The target is an Fe-S oxidoreductase from Pseudomonadota: MNNTAKLAKIDALLSGLPTFQCKEGCYDCCGPVQLSRLEYMRCIQASGRTAKDIKRQMQNNLKQGIYTCPLLDVETKQCAVYAVRPAICRLFGVVKGELLCPHGYAPESAALLSDEQAREILRKVEELGK

The starting binder is a nanobody: EVQLVESGGGLVQPGGSLRLSCAASGRTLSLNPMAWYRQAPGKGRELVAGITSFEVDEYADSVKGRFTISRDNAKNTLYLQMNSLRPEDTAVYYCAAADLLYKSTPKPKESDYDYWGQGTLVTVSS

Backbone model:
């Protein structure tokens, strides 16, 4: 299976996830996260930056105690690659347990996923995205 | 179900090199934060090096420039290359990994790691 087909399967796993409106101007959940290799490559490509530049920025930021995701656009306070966000970012705020929004924002009408459901999605994404 | 098994420890003279391996089993850990910790006799356990994404790594100040953390996701294995070893590096070295739902503060604490290996002893002595 080629990488385009694998990313399509990843997107299919995420297609039913609810959405919600976040607190205006908030990016508190935007930090370094673990993601699959294919998700990382897609984010880098969509950003128009090189992987080396992103790695350098992240390591310099960590040395300064700055842990904001390097793909956050600090001027707009929005993710520069929002359309291709990794699964863990897509799950944030829609899982009952460990990924709840700390400000209480959540989908209005949709049931939240259990931690077990979220872990299964992440395992499938990791397997597809090797 | 997740198991971490360290190997590669041993006795080495000052200035020598060792490469530690941590073989993971039970499931693939490429999405998990992983780290090397060490514990010298009579001391607390301390971070040596951590990796939180494919390309983001950090090091304790005492090992910067001498140690390199790396991960081979195809082999489900974490490595620590240790060069220019000193007697102060003598310790039991532990491999650690966090749960897949880890999204804590940007700098993981020791308590954020849920899975630990049994350790491998490194002795640096003339």
């Amino acid at each position: 299976m080629n990488n385009t087909a694998k990313l399509a399967k990843i997107d299919a796993l995420l297609s039913g996830l609810p959405t919600f409106q976040c607190k205006e101007g908030c990016y508190d959940c935007c930090g370094p996260v673990q993601l699959s290799r294919l998700e990382y490559m897609r984010c880098i490509q969509a950003s128009g930056r090189t992987a080396k530049d992103i790695k350098r920025q992240m390591q310099n930021n960590l040395k300064q105690g700055i842990y904001t995701c390097p793909l956050l656009d600090v001027e707009t306070k929005q993710c520069a690659v929002y359309a291709v966000r990794p699964a863990i970012c897509r799950l944030f705020g829609v899982v009952k347990g460990e990924l709840l929004c700390p400000h209480g924002y959540a989908p209005e009408s949709a049931a939240l996923l259990s931690d077990e459901q979220a872990r299964e999605i992440l395992r499938k994404v990791e397997e597809l995205g090797k | 179900e997740v198991q971490l098994v360290e190997s590669g420890g041993g006795l080495v003279q000052p200035g020598g090199s060792l490469r530690l391996s941590c073989a993971a089993s039970g499931r693939t850990l490429s999405l998990n934060p992983m780290a090397w910790y060490r514990q010298a006799p009579g001391k607390g356990r301390e971070l040596v090096a951590g990796i939180t994404s494919f390309e983001v790594d950090e090091y304790a100040d005492s090992v910067k420039g001498r140690f390199t953390i790396s991960r081979d996701n195809a082999k489900n294995t974490l490595y620590l290359q240790m060069n220019s070893l000193r007697p102060e590096d003598t310790a039991v070295y532990y491999c650690a990994a966090a749960d897949l739902l880890y999204k804590s503060t940007p700098k993981p604490k020791e308590s954020d790691y849920d899975y630990w290996g049994q350790g491998t002893l490194v002795t640096v002595s003339s």

The site spans the target's Asp28–Ser36 loop, a largely hydrophobic patch around Tyr40, Met58 and Tyr67, and a helix bearing Arg119, Arg123 and Glu126. All structures and binding effects here are computed estimates that experiments would have to confirm.

Numbering runs sequentially along each chain, without an antibody scheme. Mutated residues belong to the binder, and their contact partners to the target. Each design modifies the template, the best design so far, beginning with the starting nanobody.

## Design 1

Ser30, Asp57 and Lys107 lie in the binding loops CDR1, CDR2 and CDR3, respectively. The template has no reliable placement on the target, so their contacts are unknown. What does S30T+D57E+K107N do?

Prediction: Predicted affinity falls. The placement stays uncertain, so contacts cannot explain why.

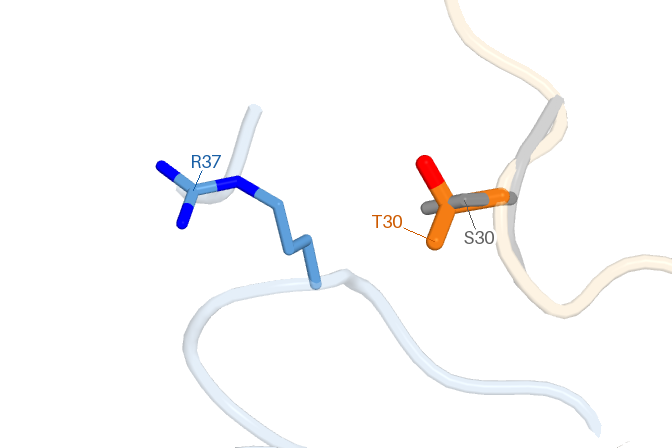
S30T near target Arg37, with the old binder overlaid on the new pose (old side chain gray, new orange, target blue). Throughout, dashed lines are the polar contacts of just the one model drawn; the text goes by what most predictions agree on, which may be fewer bonds.

## Design 2

Glu55 (CDR2) and Lys103 (CDR3) likewise have no assignable partners. What happens when E55Y+K103Q removes both charges?

Prediction: The pair is predicted to impair binding. No dependable complex emerges to suggest a cause.

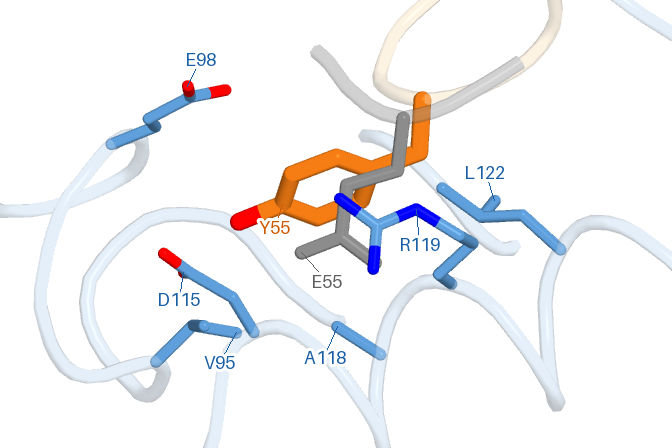
E55Y near target Glu98, Asp115 and Arg119, with the old binder overlaid on the new pose.

## Design 3

F54S+D99E removes an aromatic ring from CDR2 and lengthens an acid in CDR3, both with unknown contacts. How does binding respond?

Prediction: This design is predicted to bind more weakly. Its interface is also unresolved, and the starting nanobody remains the template.

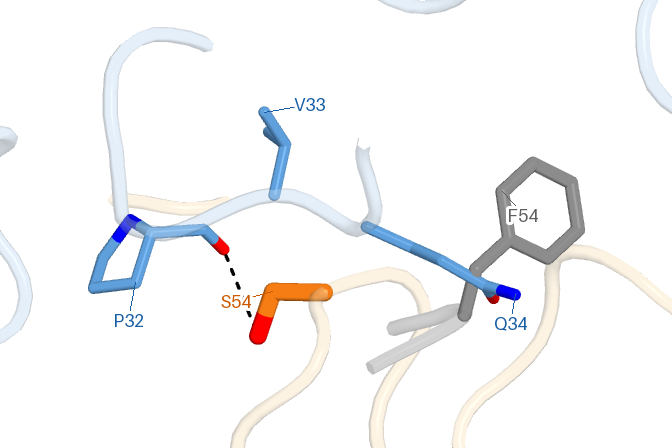
F54S near target Pro32, Val33 and Gln34, with the old binder overlaid on the new pose.

## Design 4

Asn32 in CDR1 and Pro106 and Lys107 in CDR3 have no established contacts either. What follows from N32S+P106G+K107R?

Prediction: Predicted affinity rises sharply, and this becomes the template. In a now well-defined complex, Arg107 lies against Tyr67 and hydrogen-bonds to the Leu62 backbone, while Ser32 grazes Gln34 and Gly106 grazes Tyr67. Glycine's flexibility may help arginine settle, but the individual contributions cannot be separated.

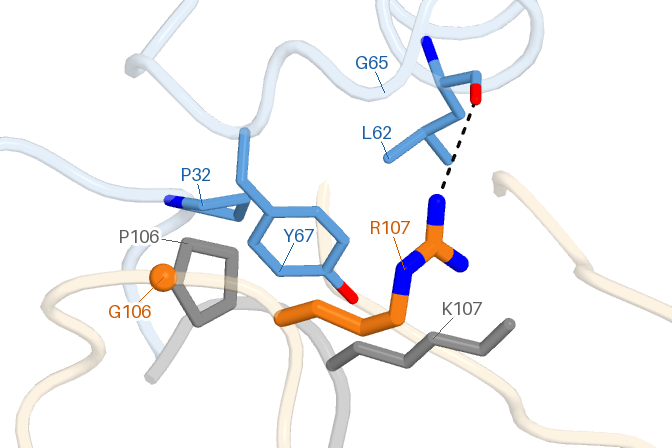
K107R and P106G beside target Pro32, Leu62, Gly65 and Tyr67.

## Design 5

In CDR2, Ser53 hydrogen-bonds to the Val33 backbone and Val56 rests on Lys55, Met58 and Gln59. Thr105 in CDR3 touches Cys29. What about S53R+V56A+T105I?

Prediction: The combination is predicted to be very damaging. Arg53 bonds to the Gly31 backbone instead, Ala56 loses Lys55, and Ile105 adds Asp28 and Pro102. Binder Ser104 loses its backbone bond to Gly31, suggesting that arginine's bulk may disturb the fit along this loop.

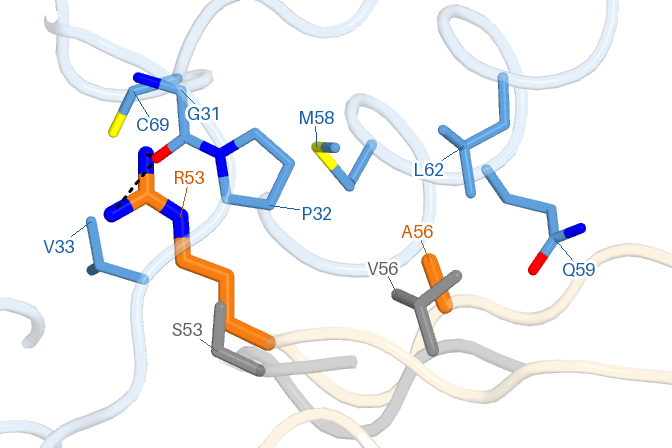
S53R and V56A with target Gly31, Val33, Met58 and Gln59.

## Design 6

Glu58 (CDR2) touches Leu62 and hydrogen-bonds to Tyr67. In CDR3, Leu100 contacts Gln34 and Leu122, while Leu101 nestles among Glu98, Leu99, Asp115, Ala118 and Arg119. How does E58V+L100K+L101T fare?

Prediction: It is predicted to bind far more weakly, and the binder can no longer be placed reliably. Losing the leucines' hydrophobic packing is a plausible cause, though removing Glu58's hydrogen bond may contribute.

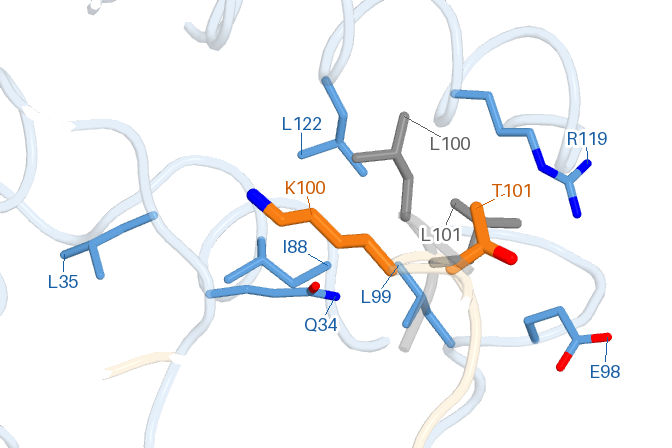
L101T and L100K, overlaid on the earlier pose, near target Gln34, Leu99, Arg119 and Leu122.

## Design 7

Ser30 hydrogen-bonds to Glu126, Ser53 to the Val33 backbone, and Ser104 (CDR3), through its own backbone, to Gly31. What comes of enlarging all three with S30R+S53F+S104I?

Prediction: Predicted affinity falls steeply. Arg30 touches Arg37, Phe53 spreads over Gly31–Val33, Met58 and Pro70, and Ile104 meets Pro32. Those hydrogen bonds all disappear, and added packing apparently cannot replace them.

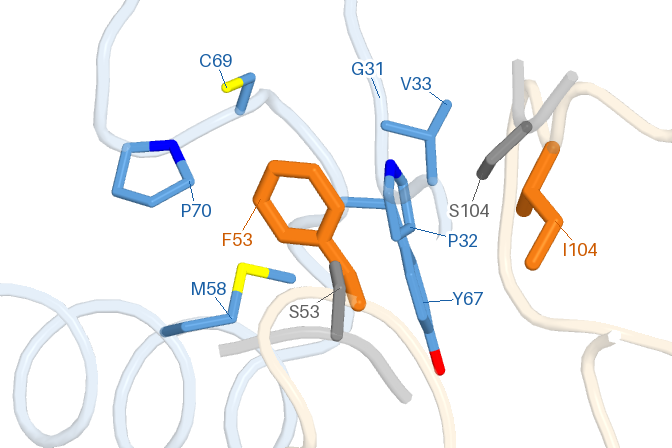
S53F and S104I around target Gly31–Val33, Met58 and Pro70.

## Design 8

Lys103 runs past Val33, Ile88, Cys89 and Phe92 and hydrogen-bonds to the Cys29 backbone. What does K103L do here?

Prediction: This mutation alone is predicted to impair binding severely. Leucine retains only Val33 and Phe92, and binder Ser104 loses its Gly31 bond. The pocket seems to need both a long hydrocarbon stem and a hydrogen-bonding tip.

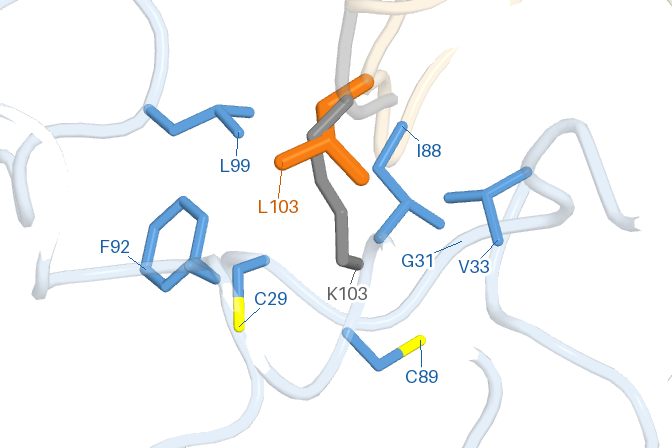
K103L among target Cys29, Val33, Ile88, Cys89 and Phe92.

## Design 9

Ala98, at the base of CDR3, makes no lasting target contact. What is the effect of A98P?

Prediction: Proline is predicted to be advantageous and joins the template. It only brushes Gln34, but binder CDR1 gains hydrogen bonds: Arg27 to Gln34, Thr28's backbone to Glu126, and Leu31 to Leu35, backbone to backbone. Proline's rigidity may act indirectly by positioning the loops.

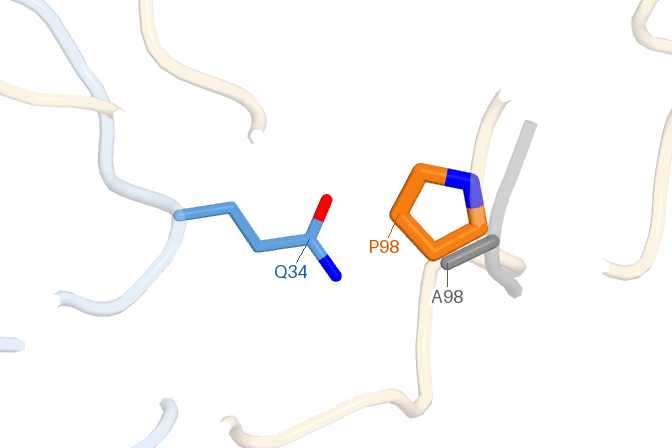
A98P beside target Gln34.

## Design 10

Leu31 leans on Leu35, Arg37 and Tyr40, while Phe54 sits among Pro32, Tyr40, Ile54, Cys69, Pro70 and Leu71. Where does L31W+F54S lead?

Prediction: The pair is predicted to be harmful. Trp31 keeps leucine's partners, but Ser54 touches only Met58, and binder Arg27 and Thr28 lose their bonds to Glu126. Emptying the hydrophobic pocket is the likelier cause.

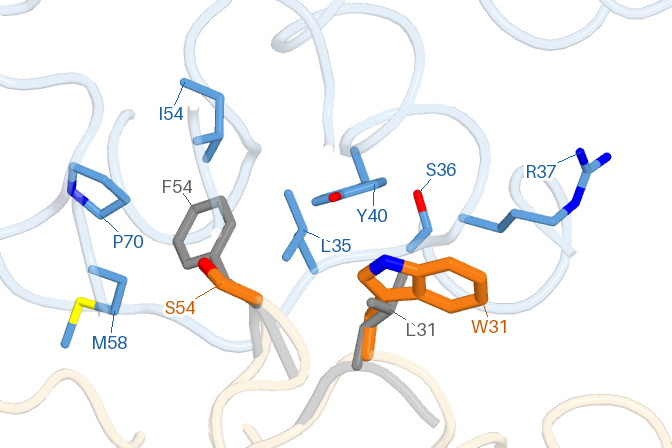
L31W and F54S with target Leu35, Tyr40, Ile54, Met58 and Pro70.

## Design 11

Tyr102 in CDR3 hydrogen-bonds to Gln34 through its backbone. How does Y102S compare?

Prediction: Serine is predicted to be tolerated, with no clear gain, so the template stands. The backbone bond survives, suggesting that the ring contributes little.

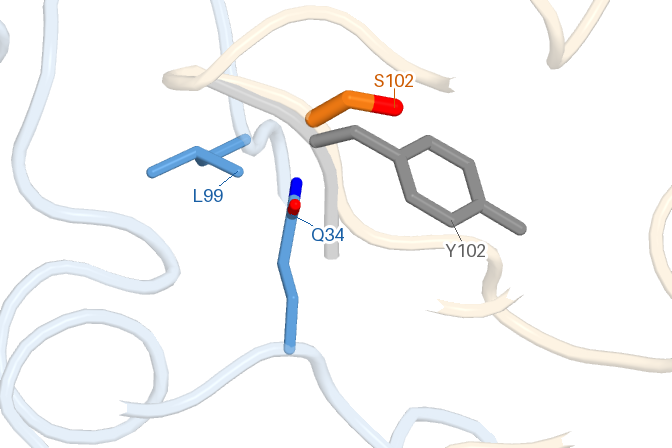
Y102S near target Gln34 and Leu99.

## Design 12

Phe54 occupies its hydrophobic pocket, Asp99 forms a salt bridge with Arg119, and the Asp99 and Tyr102 backbones bond to Gln34. What about F54Y+D99W+Y102E?

Prediction: This design is predicted to bind much more weakly. Tyr54 keeps the pocket contacts, but Trp99 merely rests on Arg119. Positions 99 and 102 both release Gln34, although binder Leu101 gains a bond to it. Disruption of this polar network probably explains the loss.

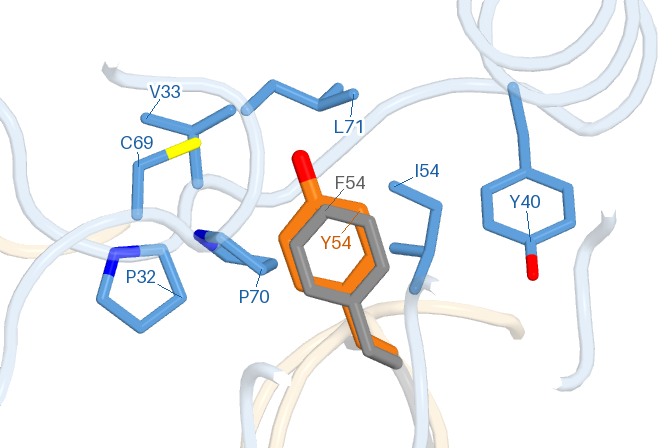
F54Y among target Pro32, Tyr40, Ile54 and Cys69–Leu71.

## Design 13

Arg27 hydrogen-bonds to Gln34 and pairs with Glu126, while Thr52 (CDR2) touches Tyr67. What happens with R27E+T52N, which includes a charge reversal?

Prediction: The pair is predicted to improve binding and is carried forward. Glu27 forms salt bridges with Arg119 and Arg123, while Asn52 makes only glancing contacts. Binder Leu29 gains packing as some other CDR1 contacts lapse. Matching the helix's arginines is the likely benefit, though R27E is not tested alone.

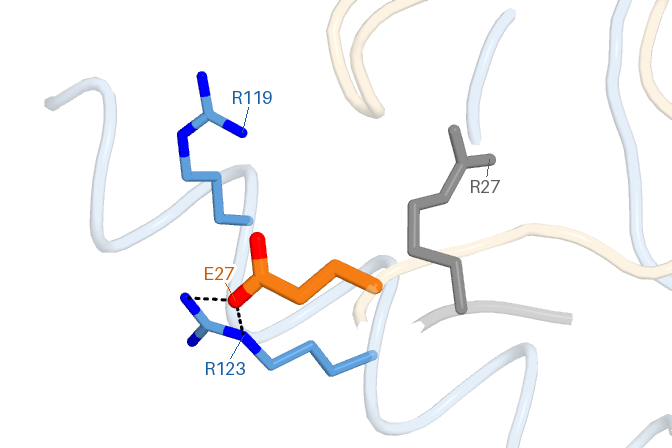
R27E near target Arg119 and Arg123, with the old binder overlaid on the new pose.

## Design 14

Ser53 bonds to Val33, Asp99 engages Gln34 and Arg119, and Pro108 (CDR3) lies against Tyr67. How do the phenylalanines of S53F+D99F+P108F fare?

Prediction: They are predicted to be highly damaging. Phe53 touches Pro32 and Val33, Phe99 touches Arg119, and Phe108 finds no stable partner. The rings cannot supply serine's hydrogen bond or aspartate's salt bridge, which probably accounts for much of the cost.

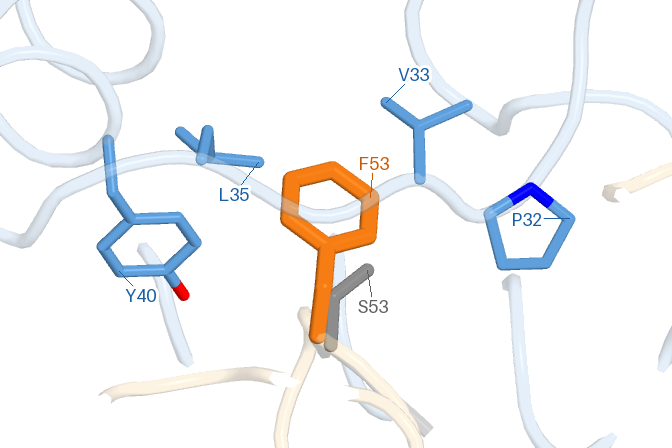
S53F beside target Pro32, Val33, Leu35 and Tyr40.

## Design 15

Ser30 touches Ser36 and Arg37 and bonds to Glu126 through both backbone and hydroxyl. Ser32 contacts Gln34, and Ser104 now only skims the target. What does S30F+S32N+S104T do?

Prediction: Predicted affinity holds about level, and the template stays. Phe30 loses the hydroxyl bond, Asn32 still meets Gln34, and Thr104 grazes Cys29. At position 30, the surviving backbone bond and packing appear sufficient.

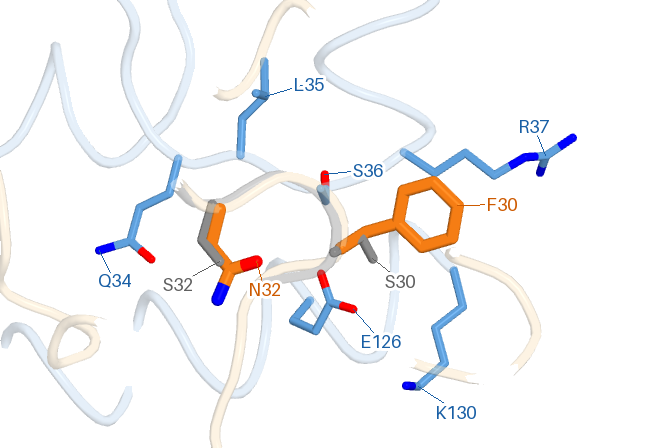
S30F and S32N near target Gln34, Ser36, Arg37 and Glu126.

## Design 16

Leu29 rests on Gln34, Leu35 and Glu126, Tyr102 bonds to Gln34, and Lys103 reaches through its pocket to Cys29. What follows from L29F+Y102G+K103R?

Prediction: The set is predicted to be harmless but offers no advantage, and it is not adopted. Phe29 adds Ile88 and Leu122, Gly102 keeps the backbone bond, and Arg103 still bonds to Cys29. Arginine plausibly substitutes because it shares lysine's reach and positive, hydrogen-donating tip.

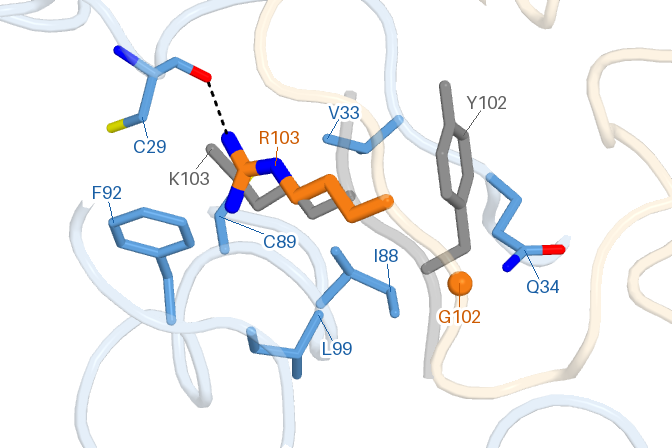
K103R and Y102G with target Cys29, Gln34, Ile88 and Phe92.

## Design 17

With Leu29 still against Gln34, Leu35 and Glu126, what does L29F do alone?

Prediction: Predicted affinity is essentially unchanged, so leucine stays. The ring reaches Leu122, but binder Ser30 loses Ser36 and binder Leu100 loses Arg119, perhaps cancelling the gain.

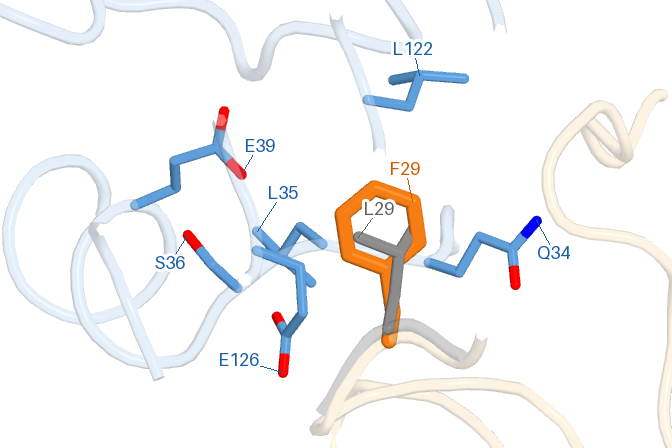
L29F beside target Gln34, Leu35, Leu122 and Glu126.

## Design 18

Ser30 contacts Ser36, Arg37 and Glu126, while Leu100 lies on Arg119 and Leu122 and bonds to Gln34. How does S30R+L100V compare?

Prediction: The pair is predicted to be tolerated, without displacing the template. Both positions keep their backbone bonds. Arg30 gains a salt bridge to Glu126, possibly offset by repulsion from nearby Lys130 and by Val100 no longer reaching Arg119.

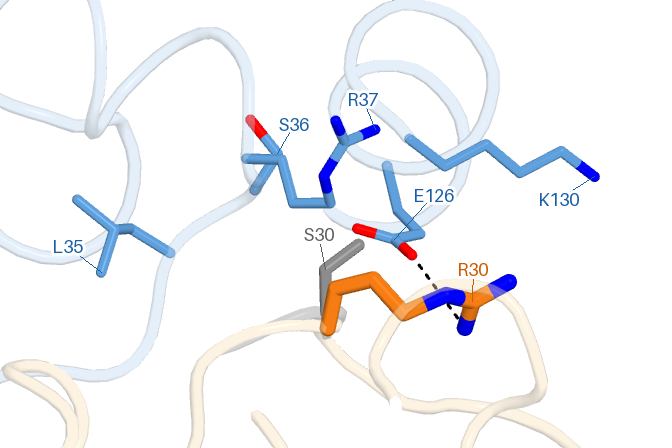
S30R near target Arg37, Glu126 and Lys130.

## What the predictions favor

Design 13 is the best overall. It carries R27E+N32S+T52N+A98P+P106G+K107R and is predicted to bind far more tightly than the start, through a confidently modelled interface.

Its sequence is: EVQLVESGGGLVQPGGSLRLSCAASGETLSLSPMAWYRQAPGKGRELVAGINSFEVDEYADSVKGRFTISRDNAKNTLYLQMNSLRPEDTAVYYCAAPDLLYKSTGRPKESDYDYWGQGTLVTVSS

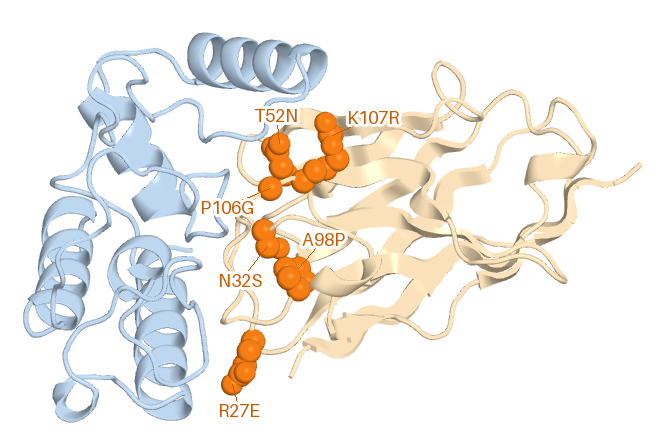
The final complex, with the target pale blue, the binder pale orange and side chains that differ from the start as orange spheres.

The predictions favor a binder that hydrogen-bonds along the target's Cys29–Leu35 stretch. That means a small donor at binder position 53, a long, positive side chain at 103, and well-placed backbone at 31, 99, 100 and 102. Proline at 98 appears to support this arrangement, and Ser32, Gly106 and Arg107 are favored as a group.

Around this core, acids at binder positions 27 and 99 complement the target's helical arginines. An aromatic ring at 54 fills the pocket beside target Tyr40, and aliphatic residues at 100 and 101 cover the helix near target Ala118 and Leu122.

Binder positions 29, 30 and 102 accept some variety. The predictions argue against shortening Lys103 to leucine, and against combinations that put bulk at 53, aromatics at 99, serine at 54 or polar residues at 100 and 101. Above all, they disfavor trading the central hydrogen bonds and salt bridges for extra hydrophobic contact.